The starting design is a nanobody that rests all three of its binding loops (CDRs) and part of its framework on a RES domain-containing protein from Lactobacillaceae.

Target: MAKNQQMGTNTSLYKPNEVNEKYHDGEETLFYSSLTKKTAKGVIKKRYEHACLIDFSDSKKLSSAIKDELNSKIIVSYQALKPLQ

Starting nanobody: QVQLVESGGGLAQAGGSLRLSCAASGRTVRGMLIAWFRQPPGKEREFVAAGLWYDPSTYYADSVKGRFTISRDNAKNTVYLQMNSLKPEDTAVYYCAALGFPPGESSDDKDYWGQGTQVTVSS

Backbone model:
């Protein structure tokens, strides 16, 4: 109630652009982050204008320690993504 | 649970500078997207800037690019918005937001917003 009154809108960082329109929720992709220190595979869970939320719970490359620390989720810029090939 | 508190707003003259702070508490915001939005008088909230907590990558709305700089202090769990070359059209309530999941959190799709801080730029 009070939270909705304060926000007043269903605001999102997602604004379509040439870059983010190329990706879709549920899509597999490769990503890199300084937190993972490795390129790994993950699934796009949510797109923002300039970045997206990646779920990497199924990664075989990243350790269980990294998965526990980050809850298998990370936000990365689209420039840090690469095609699966 | 993440709580965000903005500060540093106030009155500035055109061409002046202000530095906004967004202090996060409750949990670390490492791994989240930290963003600044603003709501000008009588207008809808609009994107200003965003940065990844763990990475120097930053994103700016075209209207502020080159004038505003987002930065962070990990030890203080705080994000800053340095606003230079202020213009009257920068007048707005500025909000910070933390988007995505906090590390170690299994909750879905929660976004956290601060209460806002007023910035007024006179001509």
């Amino acid at each position: 109630m009070a939270k909705n009154q304060q926000m007043g809108t269903n605001t999102s960082l997602y604004k379509p652009n040439e870059v983010n329109e190329k990706y879709h929720d549920g899509e597999e992709t490769l990503f890199y982050s300084s937190l993972t220190k490795k390129t790994a595979k993950g699934v796009i869970k949510k797109r923002y204008e300039h970045a997206c939320l990646i779920d990497f719970s199924d990664s075989k490359k990243l350790s269980s320690a990294i998965k526990d620390e980050l809850n298998s989720k990370i936000i990365v810029s689209y420039q840090a993504l690469k095609p699966l090939q | 649970q993440v709580q965000l508190v903005e500060s540093g707003g106030g009155l500035a003259q055109a061409g002046g500078s202000l530095r906004l702070s967004c202090a996060a508490s409750g949990r670390t915001v490492r791994g989240m997207l930290i963003a600044w939005f603003r709501q000008p008088p009588g207008k809808e909230r609009e994107f200003v800037a965003a940065g990844l907590w763990y990475d120097p990558s930053t994103y700016y709305a075209d209207s502020v690019k080159g004038r505003f700089t987002i930065s962070r202090d990990n030890a203080k769990n705080t994000v800053y918005l340095q606003m230079n070359s202020l213009k009257p059209e920068d007048t707005a309530v500025y909000y910070c937001a933390a988007l995505g999941f906090p590390p170690g959190e299994s909750s879905d799709d929660k976004d956290y917003w601060g209460q806002g801080t007023q910035v007024t730029v006179s001509s």

Numbering is sequential along each chain, not an antibody scheme. CDR1 and CDR2 meet a target strand around Ile75, CDR3 reaches target Tyr48, Leu53 and Lys73, and framework phenylalanines cover target Leu13. All structures and binding effects here are computed, not measured, and may be mistaken. Each round edits the incumbent, the best design so far.

## Round 1: Position 109

Does changing aspartate 109 to tyrosine in CDR3 make the nanobody bind more tightly?

Result: Yes, more tightly, by prediction. Asp109 only grazes target Lys46, whereas tyrosine packs against both Lys46 and Leu53. Its ring probably suits the leucine and the lysine's hydrocarbon stem. The pose shifts, and binder Asp111 gains a hydrogen bond to target Tyr48 while binder Trp113 meets target Leu13. This becomes the incumbent.

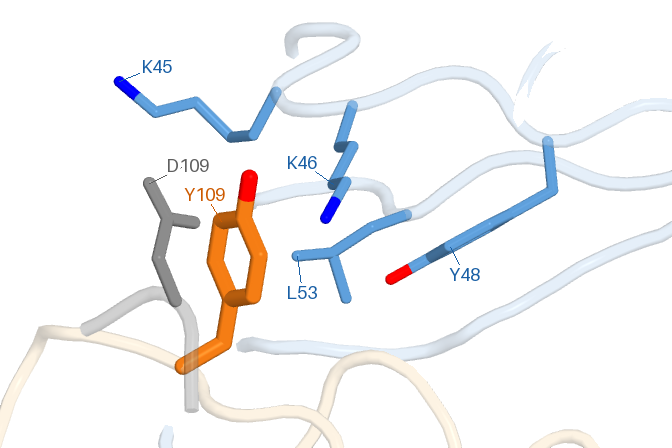
Aspartate 109 (gray) to tyrosine (orange), with target Lys45, Lys46, Tyr48 and Leu53 (blue). The close-ups each come from a single predicted structure, whose polar contacts are dashed; some don't hold up in repeat predictions, and the text doesn't count them.

## Round 2: Position 109

How does tyrosine 109 to lysine alter the interaction?

Result: The predicted interaction is greatly diminished, with no reliable pose. Lysine removes the ring from target Lys46 and Leu53, and its positive charge may be unwelcome beside Lys46.

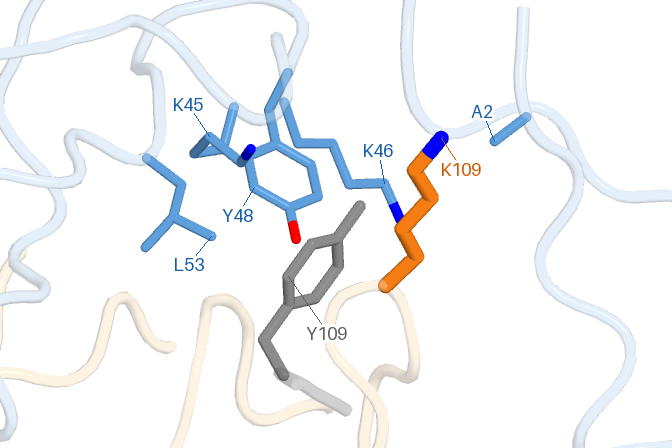
Tyrosine 109 to lysine, overlaid on the earlier pose, with target Lys45, Lys46 and Leu53.

## Round 3: Positions 30 and 99

Do arginine 30 to tyrosine in CDR1 and leucine 99 to aspartate in CDR3 make a weaker binder?

Result: Yes, far weaker in the prediction, which finds no convincing placement. Arg30 forms a salt bridge with target Glu69 that tyrosine cannot, and aspartate puts a charge where Leu99 packs against target Leu13 and Tyr48. Either could be costly.

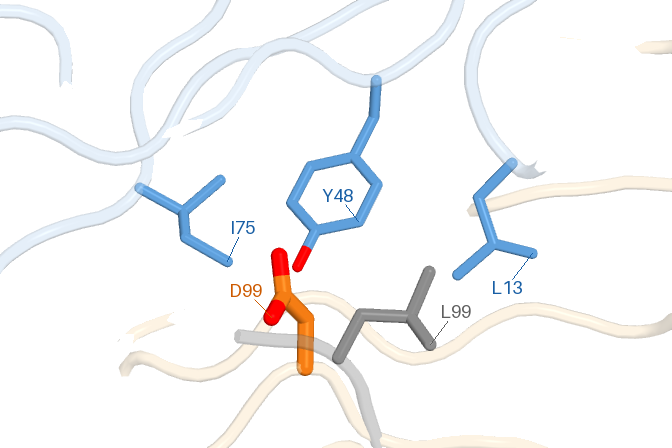
Leucine 99 to aspartate, overlaid on the earlier pose, with target Leu13, Tyr48 and Ile75.

## Round 4: Positions 33 and 111

Do leucine 33 to phenylalanine in CDR1 and aspartate 111 to leucine in CDR3 tighten binding?

Result: No, predicted binding is looser and the pose uncertain. Phenylalanine may crowd Leu33's place against target Tyr48 and Ile75. Leucine cannot reproduce Asp111's salt bridge to target Lys46 or its hydrogen bond to Tyr48. The two effects cannot be separated.

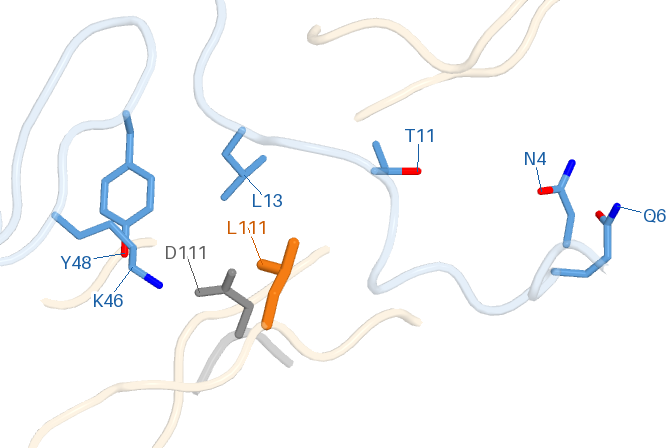
Aspartate 111 to leucine, with target Leu13, Lys46 and Tyr48.

## Round 5: Position 112

What does tyrosine 112 to histidine in CDR3 do to the interaction?

Result: It is predicted to diminish it, leaving no dependable pose. Tyr112 has no lasting contact with the target, so contacts do not explain this.

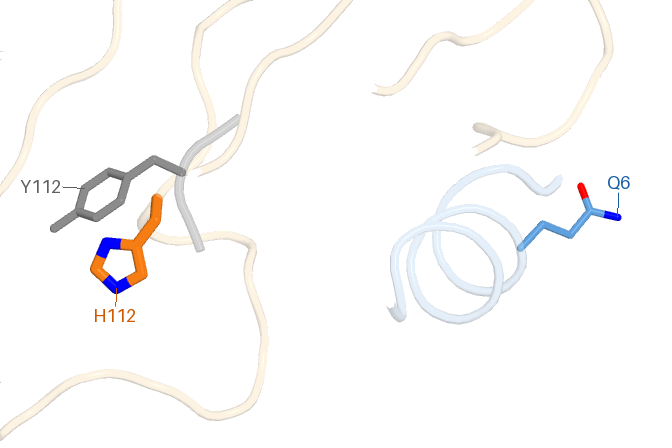
Tyrosine 112 to histidine, with target Gln6.

## Round 6: Position 59

Might tyrosine 59 to threonine in CDR2 weaken the binder?

Result: Yes, the computed binding is weaker and the placement unsure. Tyr59 lies against target His50, and threonine is probably too short to replace that ring contact.

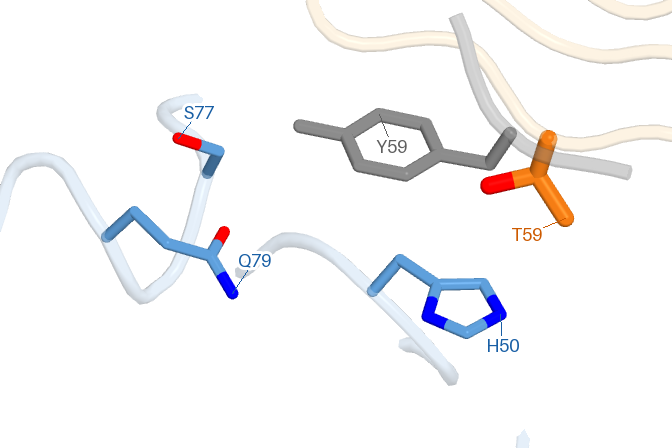
Tyrosine 59 to threonine, with target His50, Ser77 and Gln79.

## Round 7: Positions 34 and 57

With isoleucine 34 to methionine in CDR1 and serine 57 to isoleucine in CDR2, is binding tighter?

Result: Yes, modelled binding is tighter. Neither position steadily touches the target before or after, so the effect may be indirect, and neither edit can claim it alone. Binder Val29, Tyr54 and Asp111 gain packing against target Leu70, Ser33 and Tyr48, respectively. Asp111 loses its salt bridge to target Lys46, and binder Trp113 leaves target Met7. Both edits join the incumbent.

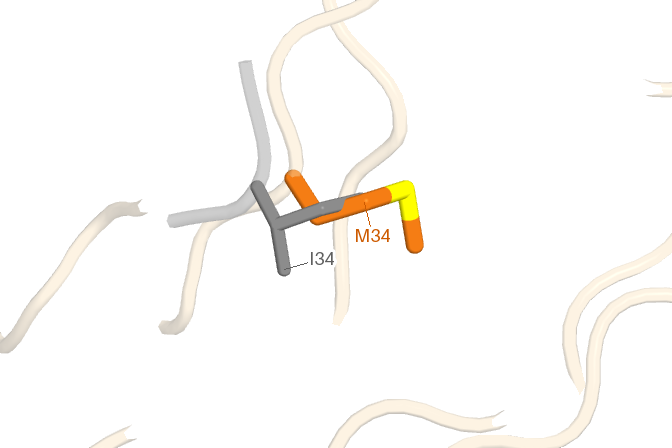
Isoleucine 34 to methionine, with no target residue near enough to draw.

## Round 8: Position 29

How does valine 29 to phenylalanine in CDR1 affect the interaction?

Result: The predicted interaction is essentially unaltered. The ring keeps valine's contact with Leu70 on a target helix and also reaches target Lys73, without evident benefit. The incumbent keeps valine.

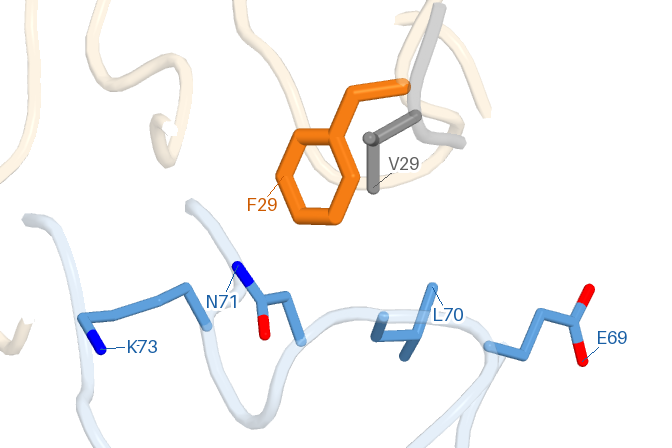
Valine 29 to phenylalanine, with target Leu70 and Lys73.

## Round 9: Position 30

Would arginine 30 to leucine make a weaker binder?

Result: Yes, a far weaker one is predicted. Leucine retains arginine's packing on target Leu35 and also lies against Glu69 and Leu70, but the salt bridge to Glu69 is gone. The pose shifts: binder Tyr59 gains a hydrogen bond to target His50's backbone, while binder Val29, Phe47 and Tyr54 each lose a contact. Nonpolar packing seems a poor substitute for the charge pair.

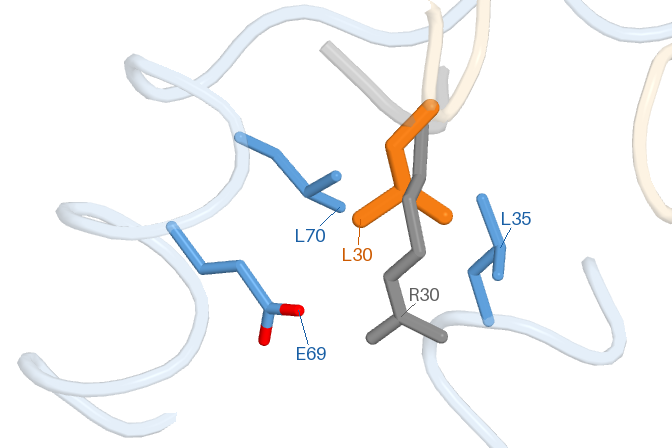
Arginine 30 to leucine, with target Leu35, Glu69 and Leu70.

## Round 10: Positions 33 and 109

Does a variant with leucine 33 to valine and tyrosine 109 to glutamate bind more tightly?

Result: No, much less tightly by prediction, and no pose is trustworthy. Valine shortens the side chain touching target Ile75, while glutamate removes the ring from target Lys46 and Leu53. Any attraction to the lysine appears insufficient to rescue the pair.

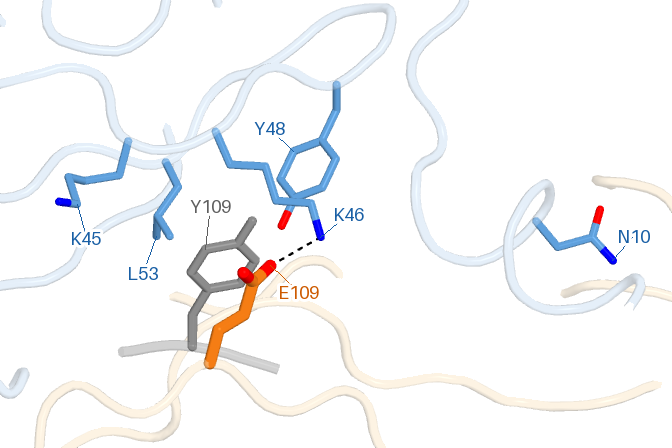
Tyrosine 109 to glutamate, with target Lys45, Lys46 and Leu53.

## Round 11: Position 109

How does returning tyrosine 109 to aspartate change the interaction?

Result: The computed interaction is sharply diminished, with no settled pose. Both positive and negative residues have now fared badly here as single edits, suggesting that packing on target Lys46 and Leu53 matters more than charge.

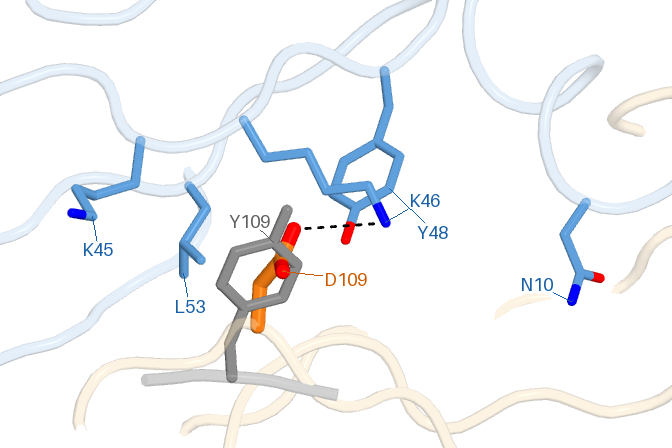
Tyrosine 109 to aspartate, with target Lys45, Lys46 and Leu53.

## Round 12: Positions 100 and 104

Is the binder weaker with glycine 100 to alanine and glycine 104 to alanine, both in CDR3?

Result: Yes, it is predicted to be far weaker and has no clear placement. Gly100 hydrogen-bonds through its backbone to target Tyr48, and Gly104 brushes target Asn71. Glycine allows tight approaches and unusual backbone angles, so either added methyl group might disturb the loop.

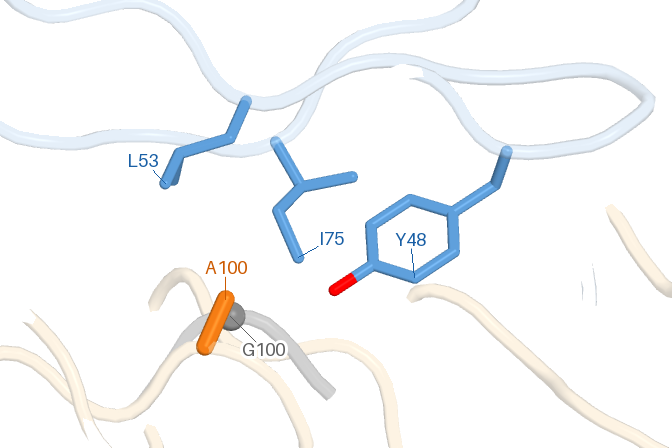
Glycine 100 to alanine, with target Tyr48, Leu53 and Ile75.

## Round 13: Position 59

Does tyrosine 59 to tryptophan give tighter binding than the incumbent's?

Result: Yes, tighter binding is expected. In the incumbent, tyrosine packs on target His50 and hydrogen-bonds to Ser77, whereas tryptophan packs on both. Given threonine's showing, a broad aromatic surface seems to count for more than a hydroxyl. Trp59 is carried forward.

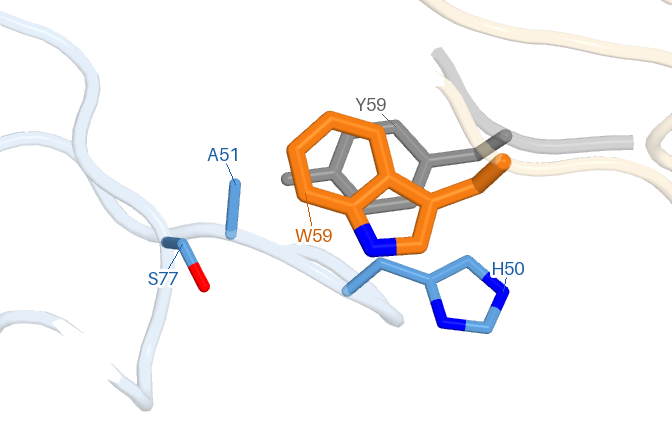
Tyrosine 59 to tryptophan, with target His50, Ala51 and Ser77.

## Round 14: Positions 54 and 99

How do tyrosine 54 to leucine in CDR2 and leucine 99 to tyrosine alter the interaction?

Result: The modelled interaction is diminished. Tyr54 packs on target Ser33, Leu35 and Ile74 and hydrogen-bonds to Ile75's backbone, while leucine keeps only Leu35. Tyr99 preserves packing on target Leu13 and Tyr48 and adds a hydrogen bond to Thr11's backbone. The pose shifts, and binder Asp55 loses its hydrogen bond to target Ser34. The losses at 54 are a plausible cause, though not tested alone.

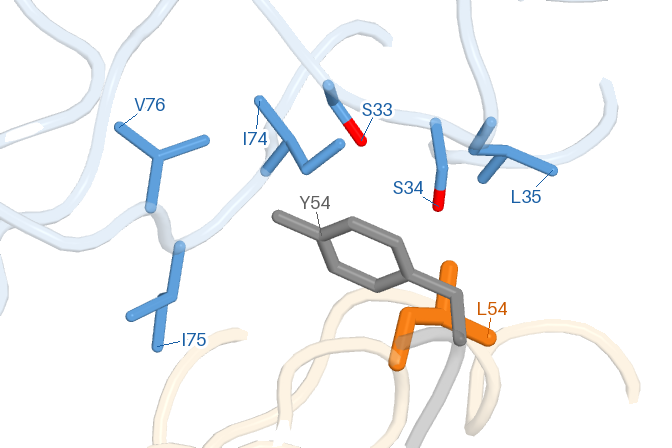
Tyrosine 54 to leucine, with target Ser33, Leu35, Ile74 and Ile75.

## Round 15: Positions 29 and 106

Might valine 29 to alanine, with serine 106 to asparagine in CDR3, weaken the binder?

Result: Yes, the prediction is a weaker binder. Alanine loses valine's contact with target Leu70. Ser106 only skims target Asn71 and Lys73, while asparagine makes a backbone hydrogen bond to Lys73. The lost packing may outweigh that bond, but neither edit is isolated.

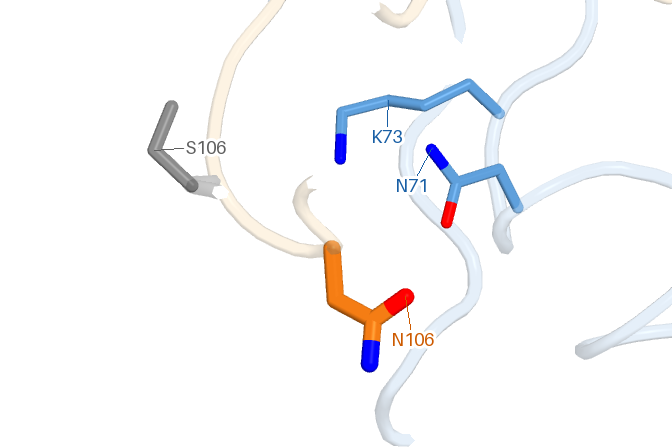
Serine 106 to asparagine, with the old binder overlaid on the new pose, beside target Asn71 and Lys73.

## Round 16: Position 33

Does leucine 33 to isoleucine make binding tighter?

Result: No, it is predicted to be less tight. Leucine touches target Ile75, and isoleucine adds Leu13 and Tyr48, but the pose shifts. Binder Arg27 gains a salt bridge to target Glu69, while binder Val29, Phe47 and Tyr54 lose target Leu70, His50 and Ser33, respectively. Isoleucine's different shape may reseat the nanobody less favorably.

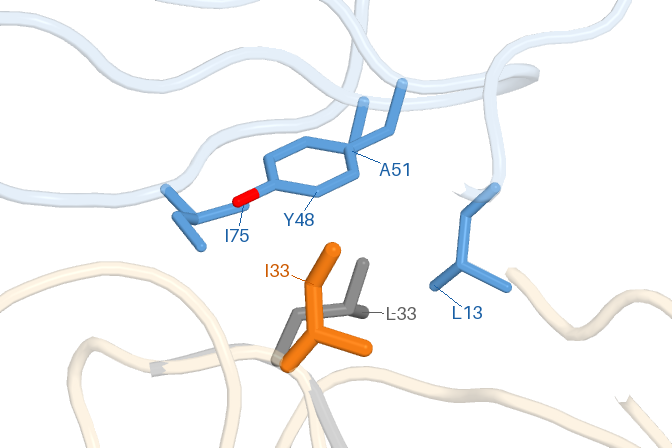
Leucine 33 to isoleucine, with target Leu13, Tyr48 and Ile75.

## Round 17: Positions 109 and 110

What do tyrosine 109 to serine and lysine 110 to tyrosine in CDR3 do to the interaction?

Result: They greatly diminish the predicted interaction. Serine keeps none of Tyr109's packing on target Lys45, Lys46 and Leu53, and position 110 makes no steady contact as either residue. The pose shifts too. A ring one position along apparently cannot stand in for Tyr109.

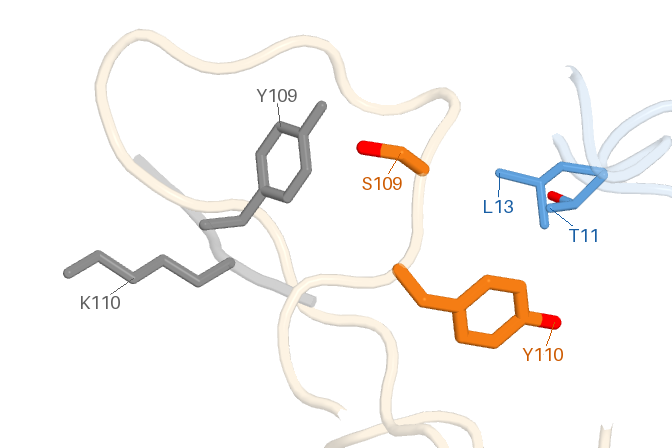
Tyrosine 109 to serine and lysine 110 to tyrosine, with the old binder overlaid on the new pose, beside target Thr11 and Leu13.

## What this target wants

The best design is the incumbent from round 13, carrying Met34, Ile57, Trp59 and Tyr109. Its predicted binding is far better than the start's, with moderate confidence in the interface.

Final nanobody: QVQLVESGGGLAQAGGSLRLSCAASGRTVRGMLMAWFRQPPGKEREFVAAGLWYDPITWYADSVKGRFTISRDNAKNTVYLQMNSLKPEDTAVYYCAALGFPPGESSDYKDYWGQGTQVTVSS

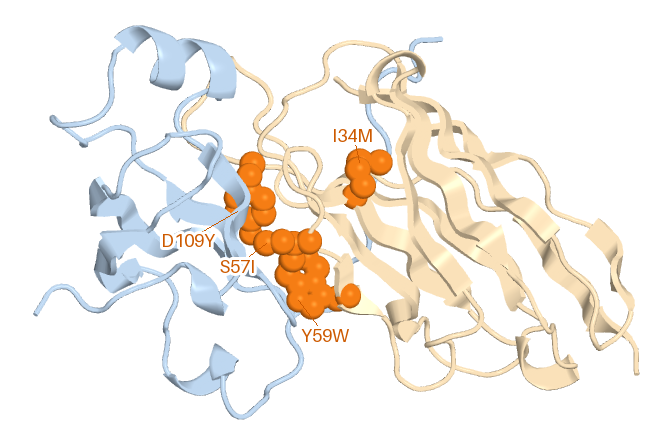
The final complex, with the target pale blue, the binder pale orange and the changed side chains as orange spheres.

The predictions favor aromatic side chains at two separate patches: tyrosine at binder position 109 against target Lys45, Lys46 and Leu53, and tryptophan at 59 against target His50 and Ser77. They also favor arginine at 30, paired with target Glu69, and leucine at 33, against target Ile75.

Evidence from paired edits is less direct. It supports keeping binder Tyr54 beside target Ile74 and Ile75, a nonpolar residue at 99 against target Leu13 and Tyr48, Asp111 bonded to target Tyr48, and the glycines at 100 and 104. Valine or phenylalanine serves at 29 against target Leu70, and Met34 and Ile57 help as a pair without steady contact.

The predictions disfavor charged or small residues at 109, threonine at 59, histidine at 112, and trading Arg30's charge for nonpolar packing. Extra contacts at one position are no guarantee of progress, especially when the nanobody shifts and loses others.